Notebook on a 63-residue minibinder against a predicted GNAT-family acetyltransferase from Micromonospora

The target is a predicted acetyltransferase of the GNAT superfamily, from Micromonospora; the chain used here may be one domain of it. The site is awkward because it is mixed. Lysine, arginine and histidine side chains crowd one face, which calls for acidic partners, yet leucine, proline, isoleucine and tyrosine lie among them and call for greasy or aromatic ones. A binder has to satisfy both without burying a charge against the wrong neighbor. All structures and all effects on binding described here came from prediction models, and none was measured at the bench.

Target sequence: MSSEEQALVAEELIDSVERGRFELYRDGELVGWLYYTHLKPNRYALRHTEVESSHQHQGVAGAMVRRVFDEIRAREGTITAICPFVVEFLSRTTTYADLIDARHPGYSDRAAAESAQAKTGG

Starting binder sequence: GGSEEEWTPEEYKFMLKQMERTLSQYMSPKKVKKIMDYFRNNFKPDEEAYEAFLEFIATHLPP

Co-folded model of the target and the binder:
């Protein structure tokens, strides 16, 4: 992250281990969060993405996901894509394709991810 | 497909601890114990146990 980006908008990603989520702050304000489950040291199942209601449509989710991916890469980890937003993000670029867990990639289609979360019968 | 791969005792212990932590954010201690007992009694420390819990969290855990 460049010093100029920090000076213009103080954006910080925090790993809230107690809550099982990454949290994105802008100018000290929590603007987004991404729930994960970490059952094996190198494997991150990314479950659900939220953006604070007053910060929607400002690129928060995309910015947060990029930072989360960079952090997981730095931890030498992999991603299981469960969250529909993460699935769609990964479908639009190959930049982070190397992070997708080979054995447990998760969903490759947003509609499938959304259907799984809504499924009650099967 | 691949073959099932057993995990080290340390990996399994870590997985169980994280499962319990995750469930505790969602449900009562009594219910957490029941679910943890079910996993301990019905799964080996392997990829199948991992997959079963991933499916559970994908379909049952709200934020």
């Amino acid at each position: 992250m460049s010093s100029e980006e920090q000076a213009l908008v103080a954006e910080e990603l925090i790993d809230s281990v107690e809550r099982g989520r990454f949290e994105l702050y802008r100018d000290g304000e929590l603007v987004g969060w991404l729930y994960y489950t970490h059952l094996k040291p190198n494997r991150y199942a990314l479950r659900h993405t939220e953006v604070e209601s007053s910060h929607q449509h400002q690129g928060v989710a995309g910015a947060m996901v990029r930072r989360v991916f960079d952090e997981i890469r730095a931890r030498e980890g992999t991603i299981t894509a469960i969250c529909p937003f993460v699935v769609e993000f990964l479908s639009r670029t190959t930049t982070y394709a190397d992070l997708i867990d080979a054995r447990h990639p998760g969903y490759s289609d947003r509609a499938a991810a959304e259907s799984a979360q809504a499924k009650t019968g099967g | 497909g691949g073959s099932e791969e057993e995990w080290t005792p340390e990996e399994y212990k870590f997985m169980l601890k994280q499962m319990e932590r995750t469930l505790s954010q969602y449900m009562s201690p009594k219910k957490v114990k029941k679910i943890m007992d079910y996993f301990r009694n019905n799964f080996k420390p392997d990829e199948e146990a991992y997959e079963a819990f991933l499916e559970f969290i994908a379909t049952h855990l709200p934020p």

In the starting model, helix 1 of the binder lay over the target's H38–P41 loop, with F14 touching all four of those residues. Helix 3 sent E47 toward R43, R103 and H104, and placed Y50, L54 and I57 nearby. This design was the first parent.

The first mutant was S3G + F14L + L54R. S3, in the N-terminal loop, had no steady contact with the target. F14 on helix 1 packed against H38, L39, K40 and P41, and L54 on helix 3 packed against H104. Note: S3G + F14L + L54R is expected to weaken the complex with the target severely. The model did not settle on a trustworthy pose, so no new contacts could be read. One likely factor is the arginine at 54, which brought positive charge to an already basic surface. The three effects cannot be separated, and the parent stayed.

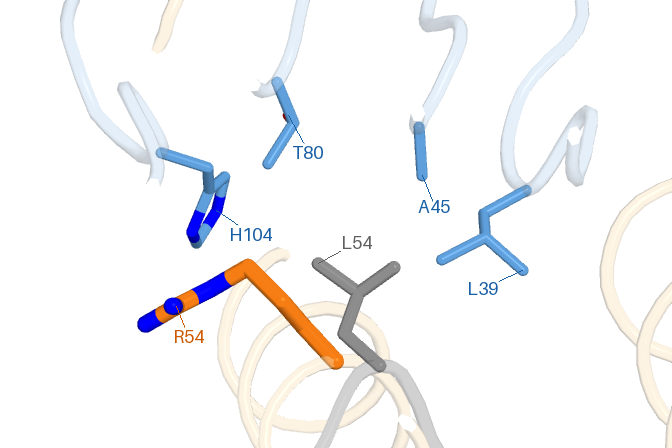
L54R in close-up, with the old side chain in gray, the new one in orange and target residues L39, A45, T80 and H104 in blue. Each close-up shows one of several predicted models, with close polar atoms joined by dashes; only those that persist from model to model count as bonds in the text.

The next mutant, M15F + E47M + L54D, touched both helices. M15 on helix 1 packed on L39. E47 on helix 3 formed salt bridges with R43 and R103 and a hydrogen bond to H104, and L54 again sat on H104. Binding verdict, M15F + E47M + L54D in the binder: much worsened, by prediction. Again the pose was too uncertain to give contacts. E47M removed a negative charge that had faced two arginines, which probably hurt, though the other substitutions may have contributed. The parent was kept.

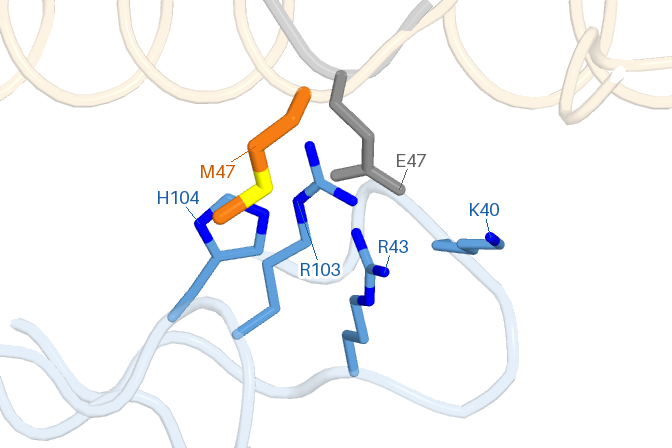
E47M laid onto the parent's pose, with target residues K40, R43, R103 and H104.

I35T + R40K changed two positions on helix 2, neither in steady contact with the target. Engineered into the parent, the I35T + R40K pair is predicted to tighten binding to the target. Neither new side chain reached the target. The one recorded gain was elsewhere, where M19 on helix 1 now packed on L39. The contacts do not explain how helix 2 produced this. The double mutant became the parent.

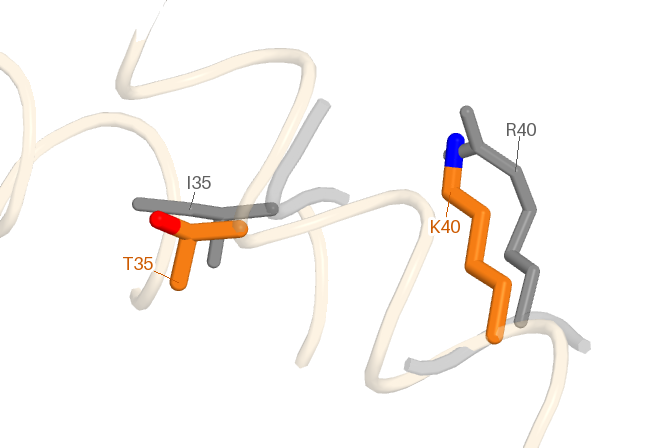
I35T and R40K in close-up, with no target residue close enough to be drawn.

Q18M + Y26D followed, both on helix 1. Q18 packed on H38 and L39, and Y26 made a hydrogen bond to R47. Note: Q18M + Y26D is expected to weaken the complex with the target by a wide margin. No reliable pose emerged, so the fate of either contact is unknown. Losing the tyrosine's aromatic ring is a possible cause, but the pair was tested only together. The parent did not change.

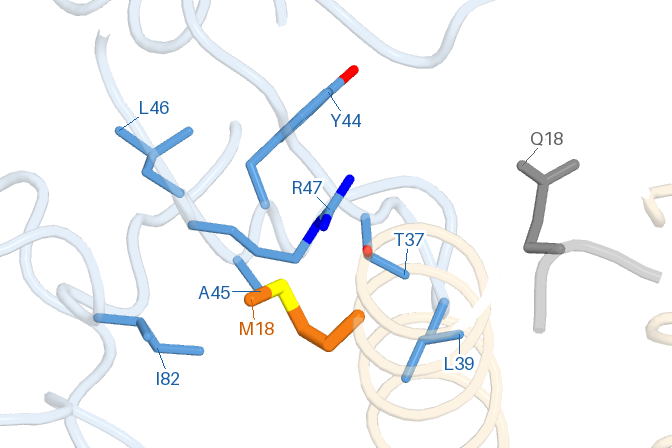
Q18M laid onto the parent's pose, with target residues T37, L39, Y44, A45, L46, R47 and I82.

G2S + Q18N returned to position 18. G2, in the N-terminal loop, touched nothing steadily, while Q18 still packed on H38 and L39. Binding verdict, G2S + Q18N in the binder: improved, by prediction. S2 also made no steady contact. N18 kept its packing on H38, and its side chain gained a hydrogen bond to the backbone of H38. That polar contact is a plausible source of the gain, although G2S was not tested apart from it. This mutant became the parent.

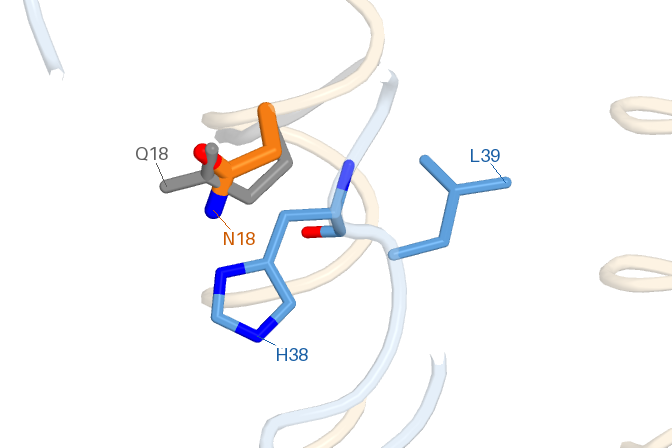
Q18N in close-up, with target residues H38 and L39.

F43Y + E55D altered a loop residue and a helix 3 residue, both without steady target contacts. Engineered into the parent, the F43Y + E55D pair is predicted to preserve binding to the target at about the same level. The new side chains made no steady contacts either, which fits conservative substitutions away from the interface. With no gain, the parent was retained.

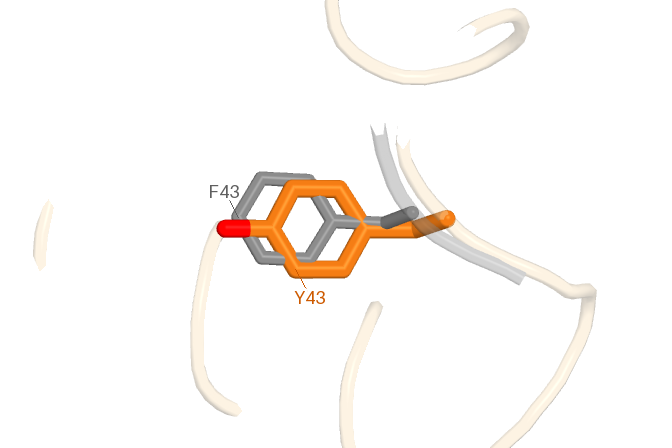
F43Y in close-up, with no target residue close enough to be drawn.

W7R + M19Q + R21P put three changes near the loop edge. W7, just ahead of helix 1, packed on K40; M19 packed on L39; R21 only grazed V17 and E18. Note: W7R + M19Q + R21P is expected to weaken the complex with the target drastically. The predicted pose was not dependable. W7R exchanged an aromatic ring for a positive charge beside K40, a likely source of repulsion, but three changes at once leave the blame shared. The parent stood.

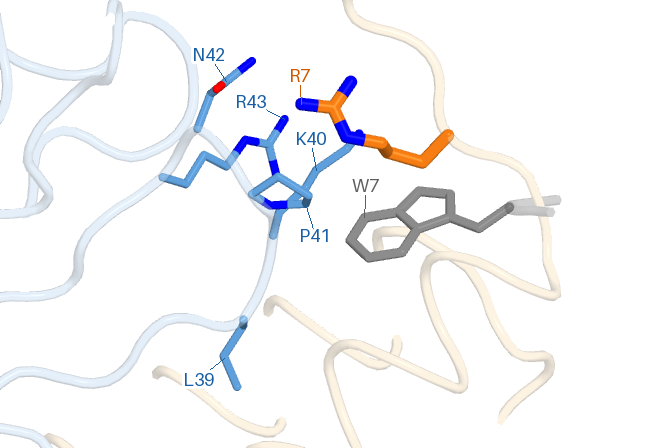
W7R laid onto the parent's pose, with target residues L39, K40, P41, N42 and R43.

M15V + Y50H paired the two helices. M15 packed on L39, and Y50 on helix 3 packed on L39, R43 and H104. Binding verdict, M15V + Y50H in the binder: far worse, by prediction. Yet the contact list grew. V15 touched L39 and K40, while H50 touched L39, K40, R43 and H104 and made a hydrogen bond to R43. Y26 packed on R47, and E47 formed a salt bridge with K40. The contacts do not account for the drop, a reminder that counting them is not enough. The parent was unchanged.

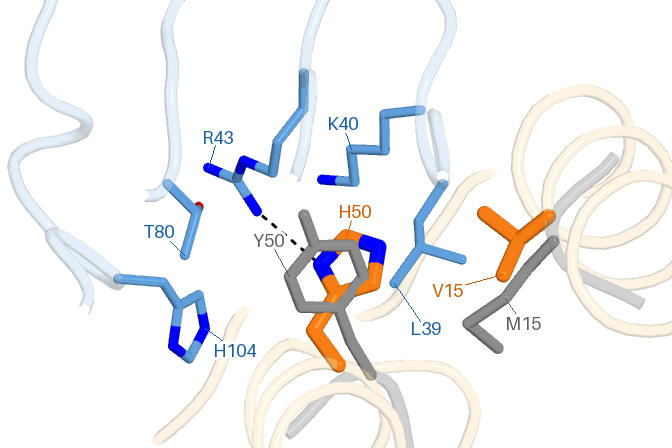
Y50H and M15V in close-up, with target residues L39, K40, R43, T80 and H104.

E47P + Y50K altered two helix 3 neighbors. E47 held a salt bridge with R43, packed on R103 and H104, and made a hydrogen bond to H104; Y50 packed on L39, R43 and H104. Engineered into the parent, the E47P + Y50K pair is predicted to loosen binding to the target greatly. No pose could be trusted. The pair removed a negative charge and added a positive one near R43, an exchange that probably works against a basic site. The parent carried on.

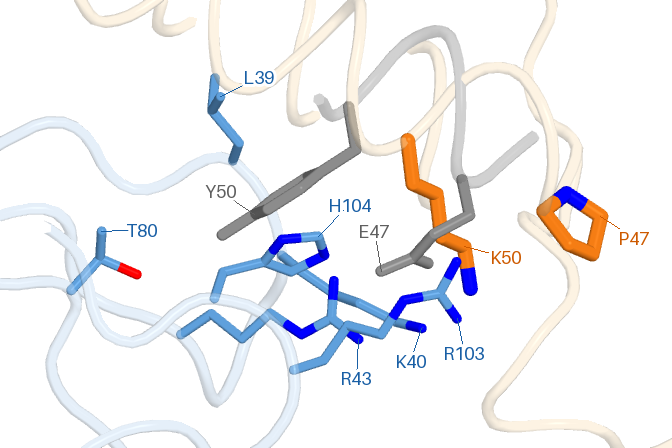
Y50K and E47P laid onto the parent's pose, with target residues L39, K40, R43, T80, R103 and H104.

N18W + E47D tested a large ring and a shorter acid. N18 made its hydrogen bond to the backbone of H38 and packed on that residue, and E47 had the contacts just described. Note: N18W + E47D is expected to weaken the complex with the target heavily. W18 spread over V17, G20, Y36, T37 and H38 and made a hydrogen bond to H38. D47 kept the polar contacts, with salt bridges to R43 and R103. However, Y26 lost its hydrogen bond to R47, L54 left H104 and I57 left T37. The bulk of tryptophan may have cost these other contacts. The parent remained.

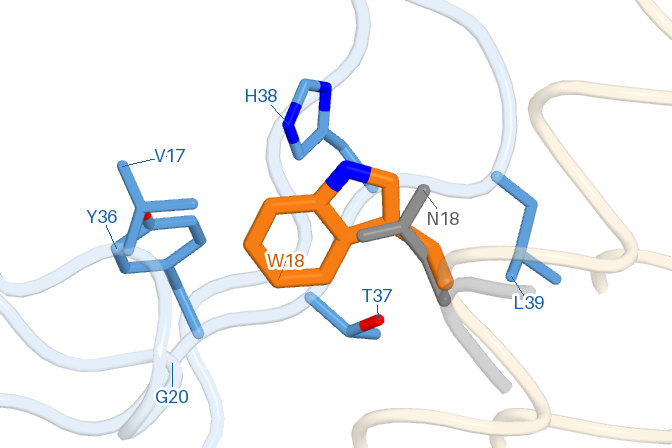
N18W in close-up, with target residues V17, G20, Y36, T37, H38 and L39.

E6D + W7F made two mild changes in the N-terminal loop. E6 had no steady contact, and W7 packed on K40. Binding verdict, E6D + W7F in the binder: about steady, by prediction. F7 still packed on K40, and D6 touched nothing steadily. The salt bridge to R103 passed from E4 to E5, and L54 gained packing on T80. Keeping an aromatic ring at 7 probably explains why so little changed. The parent was kept.

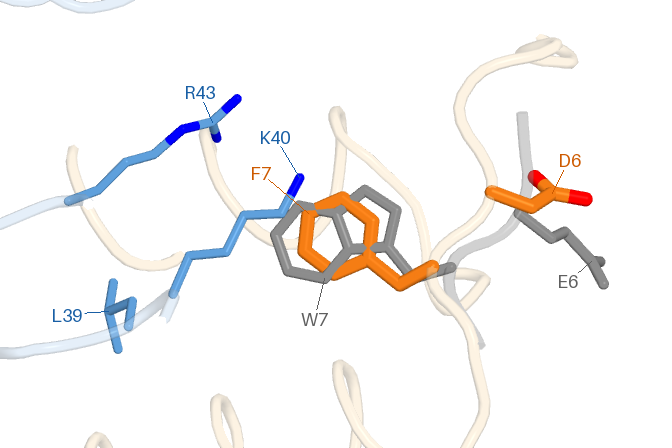
W7F and E6D in close-up, with target residues L39, K40 and R43.

F14L + L54M replaced two greasy residues with other greasy ones. F14 packed on H38, L39, K40 and P41, and L54 on H104. Engineered into the parent, the F14L + L54M pair is predicted to loosen binding to the target very markedly. L14 touched only P41, while M54 moved to L39 and A45. Leucine lacks phenylalanine's broad ring, which likely accounts for the thinner cover over the loop. L54M remains a possible contributor. The parent held.

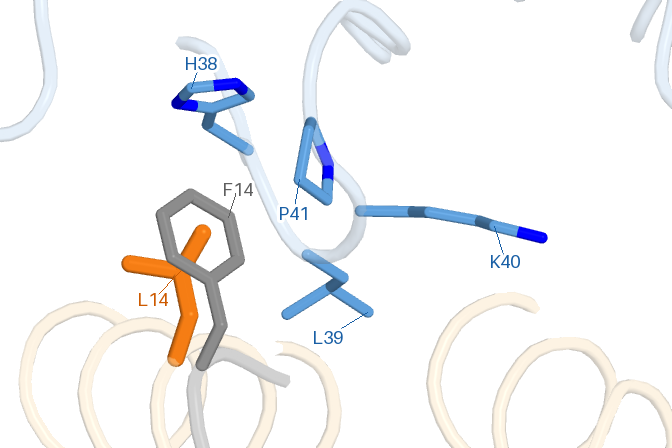
F14L in close-up, with target residues H38, L39, K40 and P41.

E11R + H60F changed the start of helix 1 and the end of helix 3. E11 made only marginal contact with K40, and H60 had no steady contact. Note: E11R + H60F is expected to weaken the complex with the target. R11 made no steady contact, which fits like charges facing each other at K40. F60 packed on T120, and R21, T22 and Q25 each gained a contact, but E47 lost its salt bridge with R43 and its hydrogen bond to H104. The parent was not replaced.

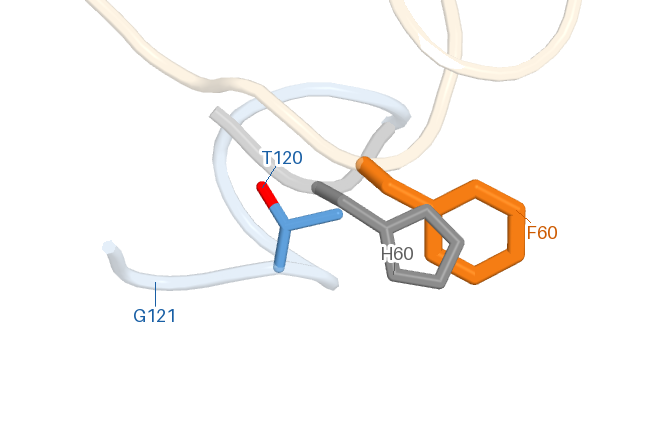
H60F in close-up, with target residues T120 and G121.

F14D + Y26E placed two acids on helix 1. F14 covered H38 through P41, and Y26 made its hydrogen bond to R47. Binding verdict, F14D + Y26E in the binder: severely worsened, by prediction. D14 only brushed L39, and E26 had no steady contact. N18 gained packing on L39, and I57 on I82. A small charged group is a poor replacement for a ring over L39 and P41, a probable part of the loss. The parent stayed in place.

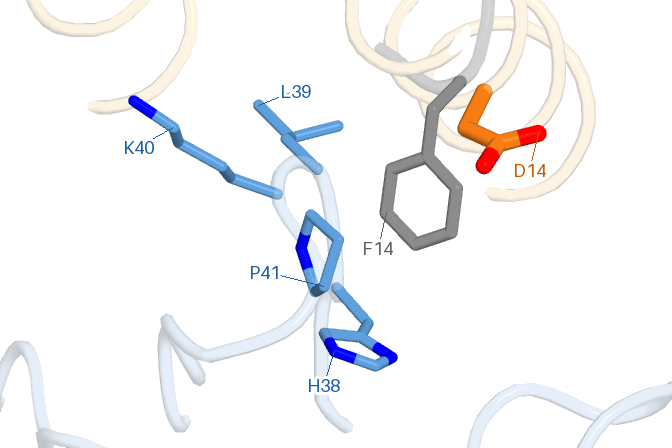
F14D in close-up, with target residues H38, L39, K40 and P41.

E11D + D46G + H60K revisited both ends. E11 was barely in contact with K40; D46, in the loop before helix 3, and H60 had no steady contacts. Engineered into the parent, the E11D + D46G + H60K combination is predicted to tighten binding to the target. D11 formed a salt bridge with K40, G46 touched nothing steadily, and K60 made slight contact with T120. E5 gained a salt bridge with R43, E6 a hydrogen bond from its backbone to K40, and Y50 packing on K40. The opposite charges at D11 and K40 are a reasonable explanation, though the three changes were never separated. This became the parent.

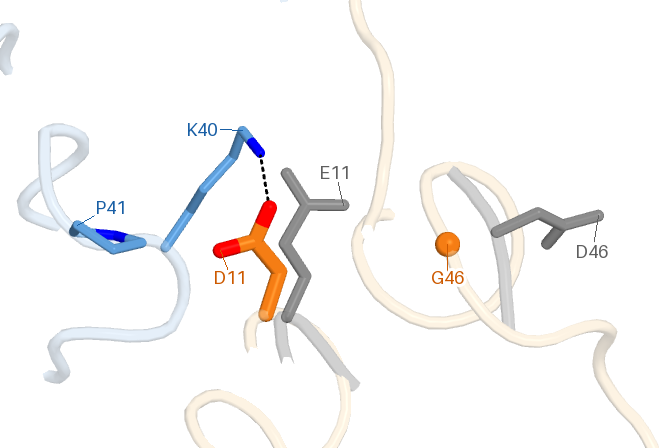
E11D and D46G in close-up, with target residues K40 and P41.

R21A + A58L shrank one side chain and enlarged another. R21 on helix 1 packed on V17 and E18, and A58 on helix 3 packed on I82 and Y107. Note: R21A + A58L is expected to weaken the complex with the target profoundly. A21 made no steady contact, and L58 kept I82 but lost Y107. Leucine's extra size may have fitted poorly at 58, but the loss of R21's contacts is equally open to blame. The parent was retained.

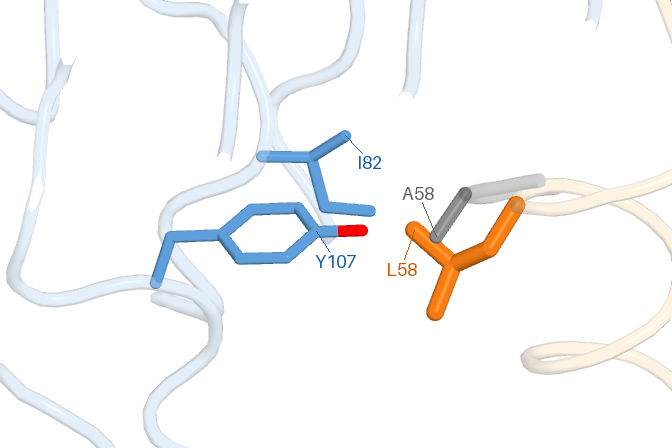
A58L in close-up, with target residues I82 and Y107.

W7Q + T22Y + Q25D altered three contacting positions. W7 packed on K40, T22 made a hydrogen bond to T37, and Q25 made hydrogen bonds to R47 and to the backbone of R19. Binding verdict, W7Q + T22Y + Q25D in the binder: much worse, by prediction. Q7 and D25 made no steady contacts, and Y22 packed on R47 in place of the T37 bond. M19 also left L39. The loss of the aromatic ring at 7 and of several polar contacts fits the result, without ranking the three. The parent remained as it was.

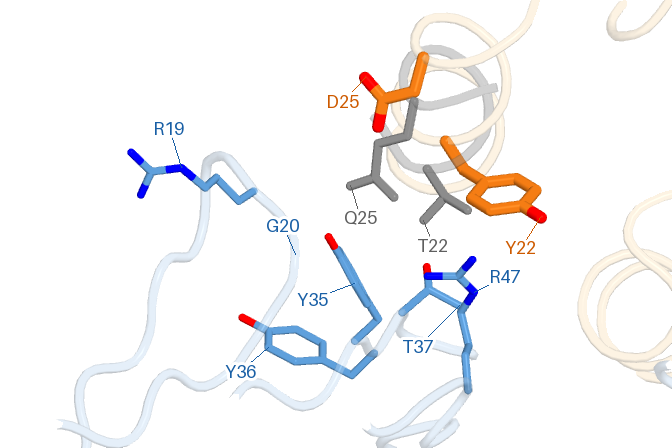
Q25D and T22Y in close-up, with target residues R19, G20, Y35, Y36, T37 and R47.

N18E + L54I tested one residue on each contacting helix. N18 made a hydrogen bond to the backbone of H38 and packed on H38; L54 packed on T80 and H104. Engineered into the parent, the N18E + L54I pair is predicted to loosen binding to the target. E18 packed on H38 and L39 without the hydrogen bond, and I54 moved to L39. M19 lost L39, R21 lost E18 and Y50 lost K40. The missing polar contact at 18 may have mattered, but L54I was not isolated. The parent was not displaced.

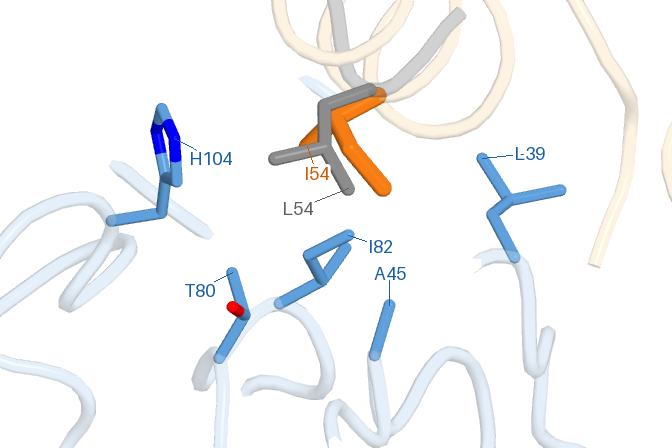
L54I in close-up, with target residues L39, A45, T80, I82 and H104.

The best design overall was therefore the mutant that introduced E11D + D46G + H60K on top of I35T + R40K and G2S + Q18N. It was predicted to be far better than the starting binder, with a confidently modelled interface.

Best binder sequence: GSSEEEWTPEDYKFMLKNMERTLSQYMSPKKVKKTMDYFKNNFKPGEEAYEAFLEFIATKLPP

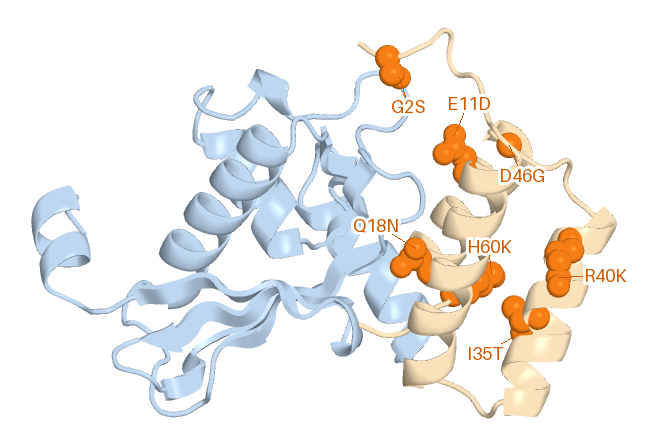
The whole complex, with the target in pale blue, the binder in pale orange and the side chains that differ from the start as orange spheres.

Taken together, the predictions favor a binder that answers this target with two kinds of chemistry. Over the H38–P41 loop they favor broad, greasy cover: phenylalanine at 14, where leucine and aspartate both appeared in much weaker mutants, and an aromatic residue at 7, where phenylalanine served about as well as tryptophan but arginine and glutamine came with large losses. Methionine at 15 and leucine at 54 also belong to the favored set. Every replacement tried at either position fell in a weaker mutant, though always alongside other changes.

Against the basic residues, the predictions favor acids placed to meet them: aspartate at 11 for K40, and glutamate at 47 for R43 and R103. Aspartate at 47 kept the salt bridges, but its own effect was hidden by N18W. Position 18 appears to want a compact polar side chain that can reach the backbone of H38; asparagine did so, while methionine, tryptophan and glutamate all came in weaker mutants. Y26, T22 and Q25 supply further hydrogen bonds along helix 1. R21, beside V17 and E18, and the small A58, near I82 and Y107, are best left alone on present evidence. So is Y50, although histidine there kept its contacts and the reason for that loss is unclear.

What to avoid follows from the same pattern: added positive charge facing K40 or R43, loss of the rings over the loop, and bulk that gains local contacts while others disappear. Changes away from the interface, as on helix 2, can still matter in the model for reasons the contacts do not show. Since most substitutions were tested in company, these preferences are best treated as hypotheses for single-substitution tests.